# Shaping a nanobody against a RelE/ParE family toxin

The nanobody covers a patch of strands and loops on a type II toxin-antitoxin RelE/ParE family toxin from Thermoleophilia. Aromatic rings and prolines offer nonpolar surface, with charged side chains and exposed backbone around them.

Target: MANDEPRAAMVAGPDGREVVLLARIRKDKIARDHPELVDRLDAVIETVAKPDHFEPDALPARTRFYRRNVGPSRWLMVVVSYEQQPTRIITALANRKDPKRWKP

Starting nanobody: QVQLQESGGGLVQAGGSLRLSCAASGSVGDIQMAGWYRQAPGKQREFVAISIFDAGYYAGSVKGRFTISRDNAKNTVYLQMNSLEPEDTAVYYCNVYTRGTTYWGQGTQVTVSA

Structure prediction before any mutation:
């Protein structure tokens, strides 16, 4: 099912696995809920490829990837889910608050 | 530079157990992510497990049977494999992500006989 959907992007994460951004997630989740990221697809992709920090999400089978100072806020957070194949980005947002497990 | 060496593979009968080790040496630093992958002959390498902090994530085919863990003092990552099946036969590779770079091991053979 998800393998047949249009992809806006794909990138290898830190573990070398393919991570995809589905076109509907970019349009229907990220652009809708976080319009400041509409023109920042490259920053979203780079956050997965070269995170400054990452930690488990509160929900199982999900990881929060963070990149610092890439705008518009102190952190760009990208949430990735391993629940389905391919592994996929499920949201991204700008965040002022330091990640829970961040050690400066 | 970081070097990874897997060990603990071998021949085991179905239903048996093995514990794989992946020792990291060199300028290791803090291991942010560690993982295990496997590749059977003629197939693509597939995800088995990853460890991020105190959380583990597993492929559906191994969930409940395999456990990833690590000993940060020894810079070593483990994969405990229980209830092994012939379909688990593969070369198992570890990787770690540290200081912005992913490092891979050379692999260790696991063979599960019926």
């Amino acid at each position: 099912m998800a393998n047949d959907e249009p992809r806006a992007a794909m990138v290898a994460g830190p573990d070398g696995r393919e991570v995809v951004l589905l076109a509907r997630i970019r349009k229907d989740k990220i652009a809708r809920d976080h319009p400041e990221l509409v023109d920042r697809l490259d920053a979203v992709i780079e956050t997965v490829a070269k995170p400054d920090h990452f930690e488990p999400d509160a929900l199982p089978a999900r990881t929060r990837f963070y990149r610092r100072n890439v705008g518009p806020s102190r952190w760009l957070m990208v949430v990735v889910s391993y629940e389905q194949q391919p592994t996929r980005i499920i949201t991204a947002l700008a965040n002022r608050k330091d990640p829970k497990r961040w050690k400066p | 530079q970081v070097q990874l060496q897997e060990s603990g593979g071998g021949l085991v009968q179905a239903g048996g157990s093995l514990r794989l080790s992946c020792a990291a040496s060199g300028s290791v630093g803090d291991i942010q992510m560690a993982g295990w992958y496997r590749q059977a002959p003629g197939k693509q390498r597939e995800f088995v497990a990853i460890s991020i902090f105190d959380a583990g994530y597993y492929a559906g085919s191994v969930k409940g049977r395999f456990t990833i863990s690590r000993d940060n003092a020894k810079n070593t990552v483990y994969l405990q494999m229980n209830s092994l099946e012939p379909e688990d036969t593969a070369v198992y590779y570890c990787n770690v992500y540290t200081r912005g770079t992913t490092y891979w091991g050379q692999g260790t053979q696991v063979t599960v006989s019926a």

Numbering runs sequentially along each chain and follows no antibody scheme. Every structure here is computed, and every binding outcome is inferred from those models without measurement.

At the start, the binder's CDR2 lies across the target strand from H53 to P56 and reaches target A61, R62, T63, Y82 and R101. CDR1 meets target F54, while the framework and CDR3 help cover target P14, D15 and R17. Each design mutates the binder and is compared with the incumbent, the best design so far.

## CDR2 and the neighbouring CDR1

I50V lowers predicted affinity. In CDR2, binder I50 rests against target Y82. Valine is one carbon shorter and may not reach that ring as well, though the model cannot place this design reliably enough to tell.

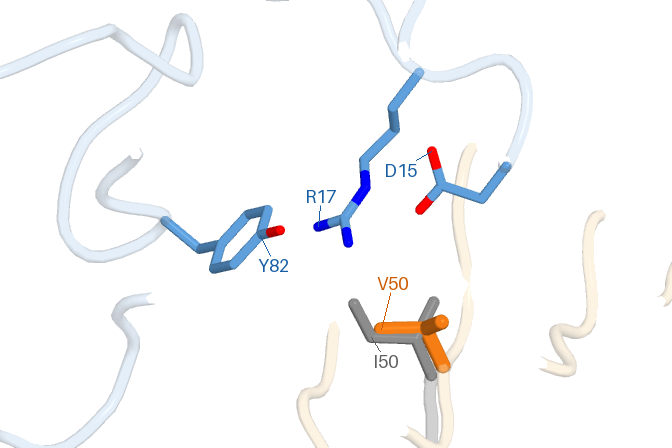
Binder I50V near target D15, R17 and Y82, with the old side chain gray, the new one orange and target residues blue. The close-ups each come from a single predicted structure, whose polar contacts are dashed; the text counts only contacts that most of the models share.

With F53G+Y57R, predicted affinity is far lower. Binder F53 covers target H53, E55, P56 and R101, while binder Y57 lies against target A61 and Y82 and hydrogen bonds to the R62 backbone. No dependable pose emerges. Removing both rings probably costs much of CDR2's contact surface, but their shares cannot be separated.

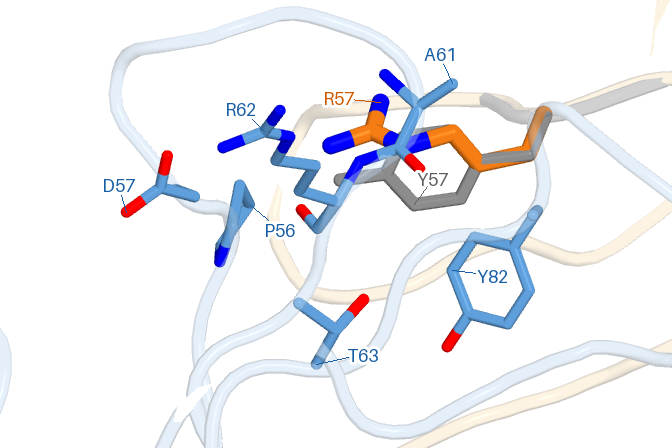
Binder Y57R laid onto the earlier pose, with target P56, A61, R62, T63 and Y82.

Q32H+F53G also gives much lower predicted affinity. Binder Q32, in CDR1, leans on target F54, and histidine makes that side chain shorter and stiffer. Glycine again leaves nothing to replace the binder's F53 ring. The placement is uncertain, and either change could contribute.

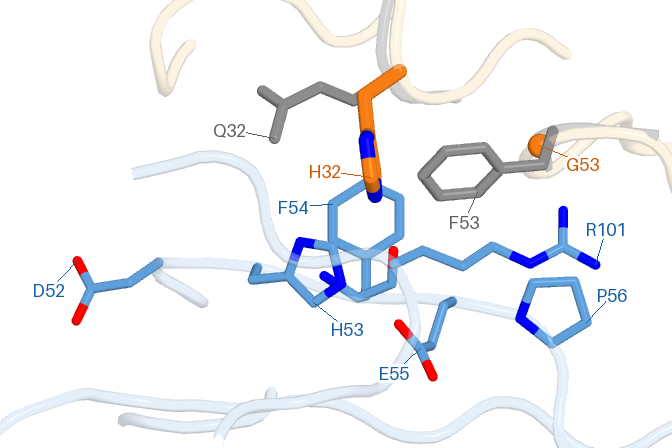
Binder Q32H and F53G laid onto the earlier pose, beside target H53, F54, E55, P56 and R101.

Predicted affinity is far lower for Q32I alone. Isoleucine might seem a natural partner for target F54, but the complex is no longer modelled with confidence. Its branched shape may fit poorly in this version of CDR1, where the flexible glutamine touches the ring.

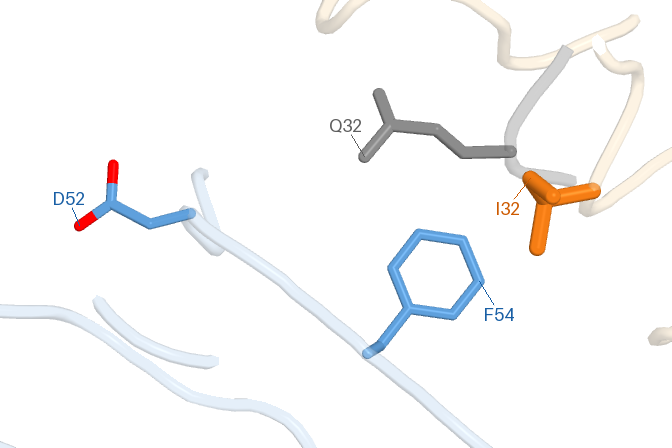
Binder Q32I beside target D52 and F54.

D54W leaves predicted affinity much lower. Binder D54, in CDR2, forms a salt bridge with target R101. Tryptophan removes the negative charge and adds considerable bulk, either of which could explain why the model finds no convincing arrangement.

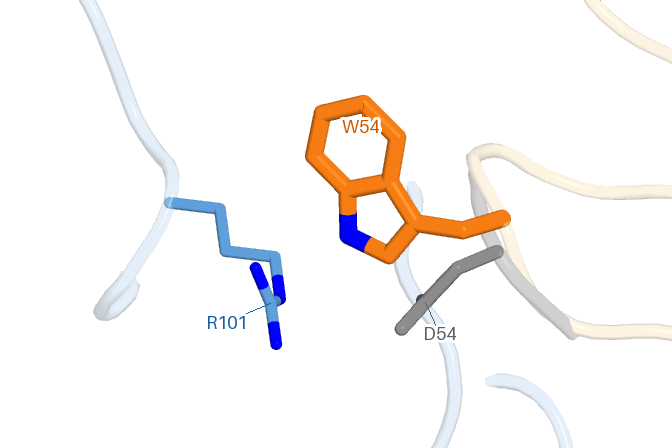
Binder D54W next to target R101.

For F53G+Y58E, predicted affinity is again far lower, and the pose is unresolved. Binder Y58, also in CDR2, has no lasting target contact to lose. The common thread with the other glycine designs is the missing F53 ring, which makes it the likelier cause, although F53G is never tested alone.

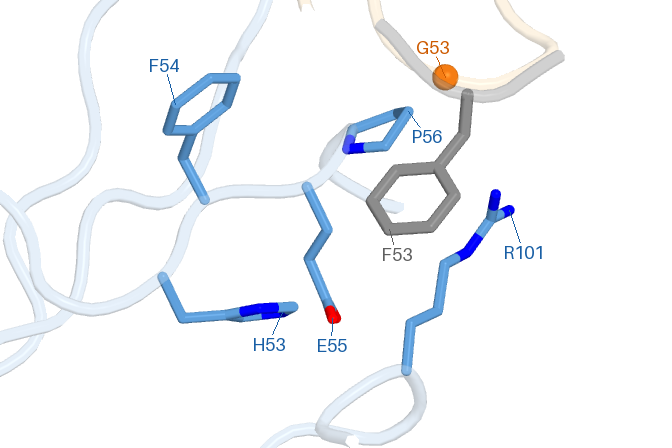
Binder F53G with target H53, F54, E55, P56 and R101.

## CDR2 between target P56 and Y82

A55V+Y57F has higher predicted affinity and becomes the incumbent. Binder V55 keeps alanine's contact with target P56 and offers the proline more nonpolar surface. Binder F57 gives up the hydrogen bond to the target R62 backbone but lies against A61, R62 and Y82. A snugger nonpolar fit is plausible, though neither mutation can take the credit alone.

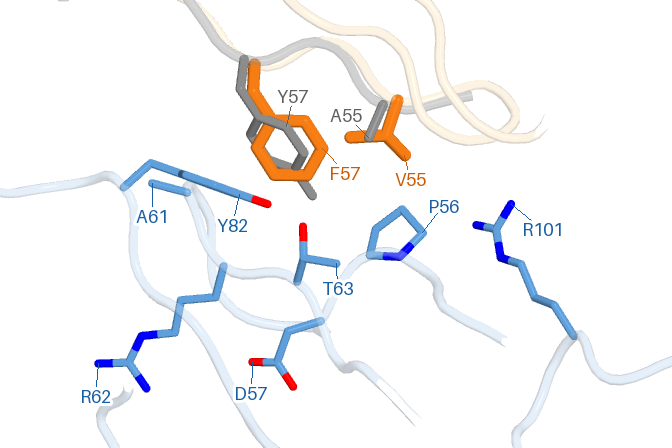
Binder A55V and Y57F among target P56, A61, R62, T63 and Y82.

Against this incumbent, F53L+F57Y+N95S is far lower in predicted affinity. Leucine replaces the flat binder ring over target H53, E55, P56 and R101, and tyrosine returns at position 57. In CDR3, serine may be too short to keep binder N95's hydrogen bond to the target D15 backbone. Without a trustworthy pose, these remain possibilities.

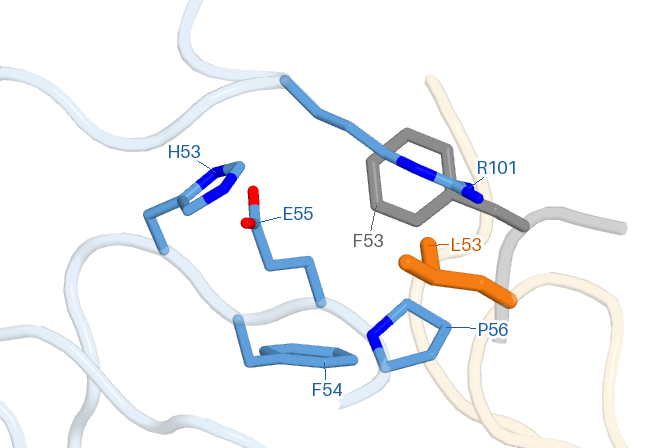
Binder F53L facing target H53, F54, E55, P56 and R101.

Predicted affinity is also much lower with F53L+V55T+F57Y, and the binder's position is unclear. Threonine resembles valine in shape but brings a polar hydroxyl to the contact with target P56. F53L and F57Y both recur from the previous design. Since tyrosine already fits in the starting complex, suspicion falls more on the leucine.

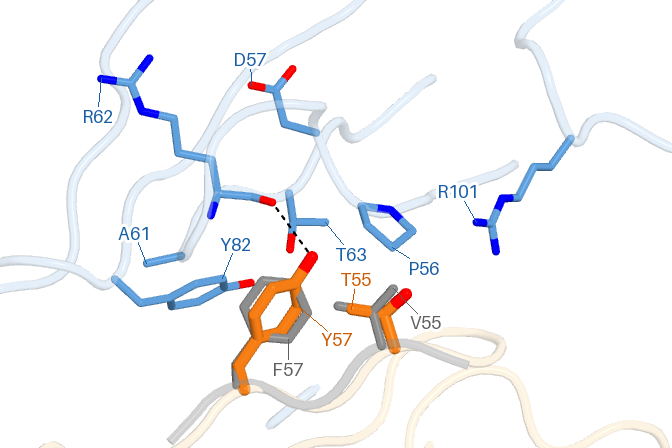
Binder V55T and F57Y near target P56, A61, R62, T63 and Y82.

I50V+I52L+F57L makes predicted affinity far lower. Binder I52 nestles among target F54, E55, P56 and T63, while binder I50 and F57 both touch target Y82. All the replacements are hydrophobic, yet no reliable complex results. Side-chain shape seems to matter here as well as greasiness.

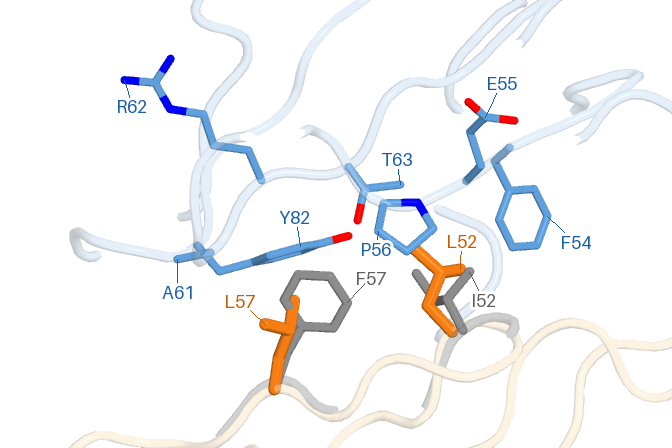
Binder I52L and F57L laid onto the earlier pose, with target F54, E55, P56, T63 and Y82.

The design with I50N+F53Q+F57L has lower predicted affinity. Binder N50 leaves target Y82 and only grazes D15 and R17. Binder Q53 keeps target E55, P56 and R101 but loses H53, and binder L57 keeps target A61 and Y82 but loses R62.

Elsewhere, binder Y37 trades a hydrogen bond to target D15 for simple contact, and binder D54 loses its salt bridge to target R101. The smaller side chains appear to loosen the interface beyond their own positions.

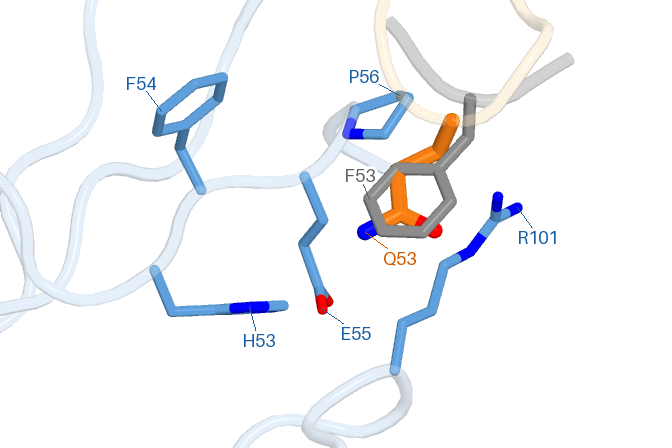
Binder F53Q against target H53, F54, E55, P56 and R101.

## CDR1 and CDR2 along the target strand

I31N gives far higher predicted affinity and takes over as incumbent. Binder I31, in CDR1, has no steady contact. Asparagine sits against target H53 and F54 and hydrogen bonds to H53 and to the F54 backbone. Its short amide can both donate and accept hydrogen bonds, which probably suits this exposed stretch of strand.

The surroundings adjust too. Binder M33 reaches target F65, binder Y37 settles against target D15, and binder Y97 hydrogen bonds to the target P51 backbone. Binder Q32 largely withdraws from target F54.

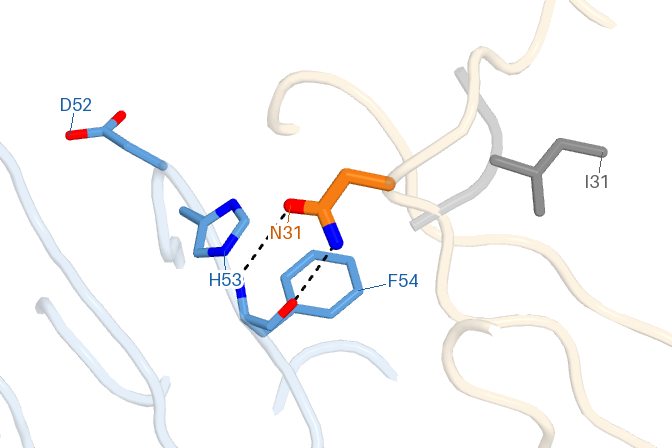
Binder I31N beside target D52, H53 and F54, with the old binder laid onto the new pose.

With N31M+V55Y, predicted affinity is much lower. Methionine cannot reproduce the amide's hydrogen bonds to target H53 and F54, and tyrosine puts a large ring where valine meets target P56. Both could do harm, and the pose is too uncertain to distinguish them.

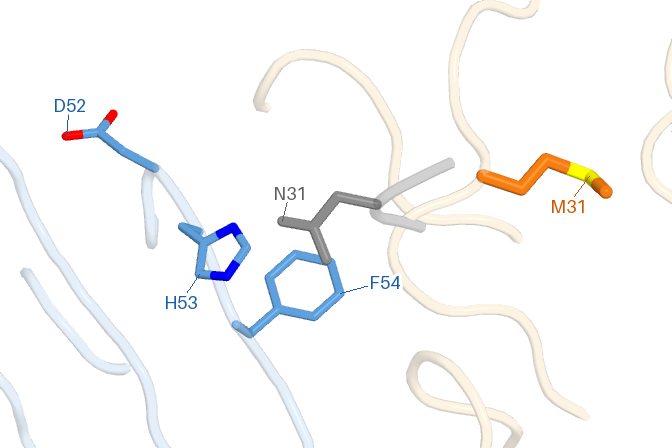
Binder N31M laid onto the earlier pose, near target D52, H53 and F54.

V55F on its own lowers predicted affinity. Phenylalanine still touches target P56 but gains no other partner. The unchanged contact does not explain the loss, though a compact side chain may simply fit this spot better.

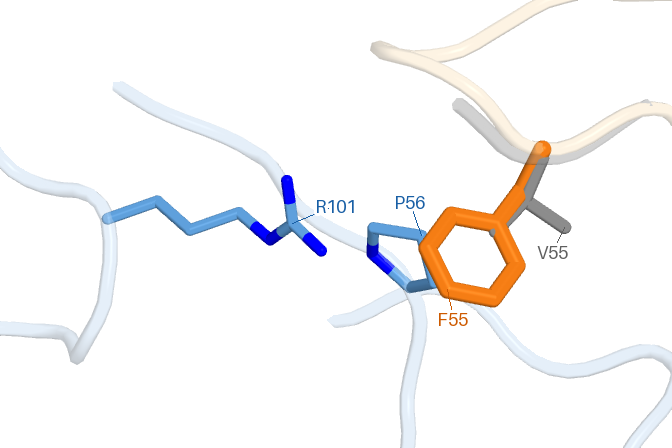
Binder V55F with target P56 and R101.

Predicted affinity is higher for Q32I+D54E+F57Y, which becomes the incumbent. Binder E54 preserves the salt bridge to target R101 with a longer arm. Binder Y57 stays against target A61 and Y82 and adds hydrogen bonds to T63 and the R62 backbone. Those bonds may help, but no mutation is isolated here.

Binder position 32 only brushes target F54, before and after. That may be why Q32I, so costly in the starting design, is tolerated in this setting.

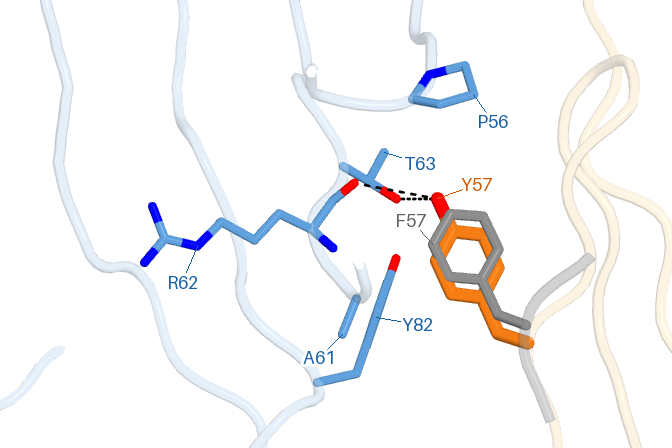
Binder F57Y among target P56, A61, R62, T63 and Y82.

## The middle of CDR2 and the CDR3 edge

I52Y+T102L has far lower predicted affinity. Binder Y52 keeps isoleucine's neighbours and adds a hydrogen bond to target T63. In CDR3, binder L102 touches target P14 and D15 but loses threonine's hydrogen bond to the P14 backbone.

Other contacts shift. Binder I50 gains target D15 and binder F53 gains target P56, while binder N31 and Y37 lose their close fit against target H53 and D15, respectively. Binder Y57 exchanges its bond to target T63 for one to the A61 backbone. The new contacts apparently fail to repay the disturbance, and either mutation could be responsible.

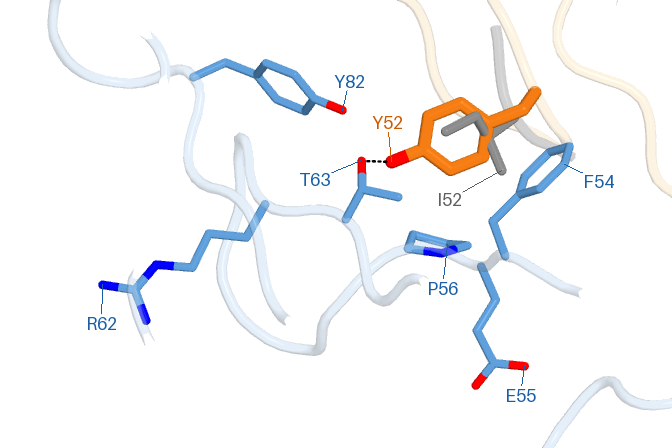
Binder I52Y surrounded by target F54, E55, P56, R62, T63 and Y82.

N95Y+G100F makes predicted affinity much lower and leaves the pose in doubt. In the incumbent, binder N95 and G100 only skim target D15 and K50, respectively, so lost contacts explain little. Large rings may crowd the interface or reshape CDR3, especially where one replaces a flexible glycine.

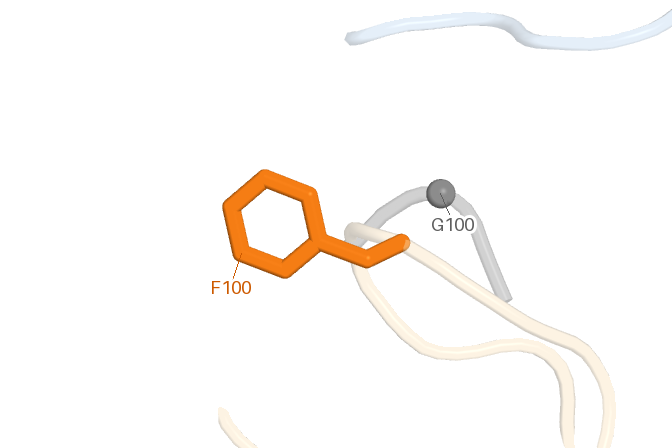
Binder G100F laid onto the earlier pose, with no target residue close enough to draw.

## The whole interface

The best design carries I31N+Q32I+D54E+A55V, with position 57 back to its original tyrosine. Its predicted affinity is far higher than the starting nanobody's, and its interface is modelled with confidence.

Final nanobody: QVQLQESGGGLVQAGGSLRLSCAASGSVGDNIMAGWYRQAPGKQREFVAISIFEVGYYAGSVKGRFTISRDNAKNTVYLQMNSLEPEDTAVYYCNVYTRGTTYWGQGTQVTVSA

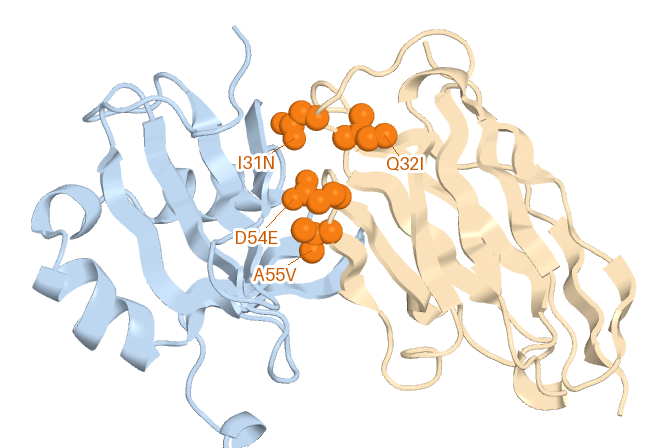
The final complex, with the target pale blue, the binder pale orange and side chains that differ from the start as orange spheres.

The predictions favor a binder that covers the target strand from H53 to P56 with both hydrogen bonds and closely fitted nonpolar groups. Asparagine at binder 31, bonding to target H53 and the F54 backbone, is the clearest single gain. Beside it, they favor isoleucine at binder 52, phenylalanine at 53 and a compact valine at 55, although the evidence for 52 and 53 comes from combined mutations.

Around that centre, the models favor an acid at binder 54 facing target R101, isoleucine at 50, and an aromatic ring at 57 against target A61 and Y82. Tyrosine and phenylalanine at 57 each appear in an improved design. Binder M33, Y37, F47, Y97 and T102 cover the region around target P14, D15 and R17, and binder D30 pairs with target K103 in the final model.

The predictions argue against shortening binder 50, removing the ring at 53, or putting bulky aromatics at 54 and 55. Designs with new rings at 52, or at 95 and 100 together, also fare poorly. Position 32 depends on its surroundings, so a mutation there needs judging in the design that will carry it.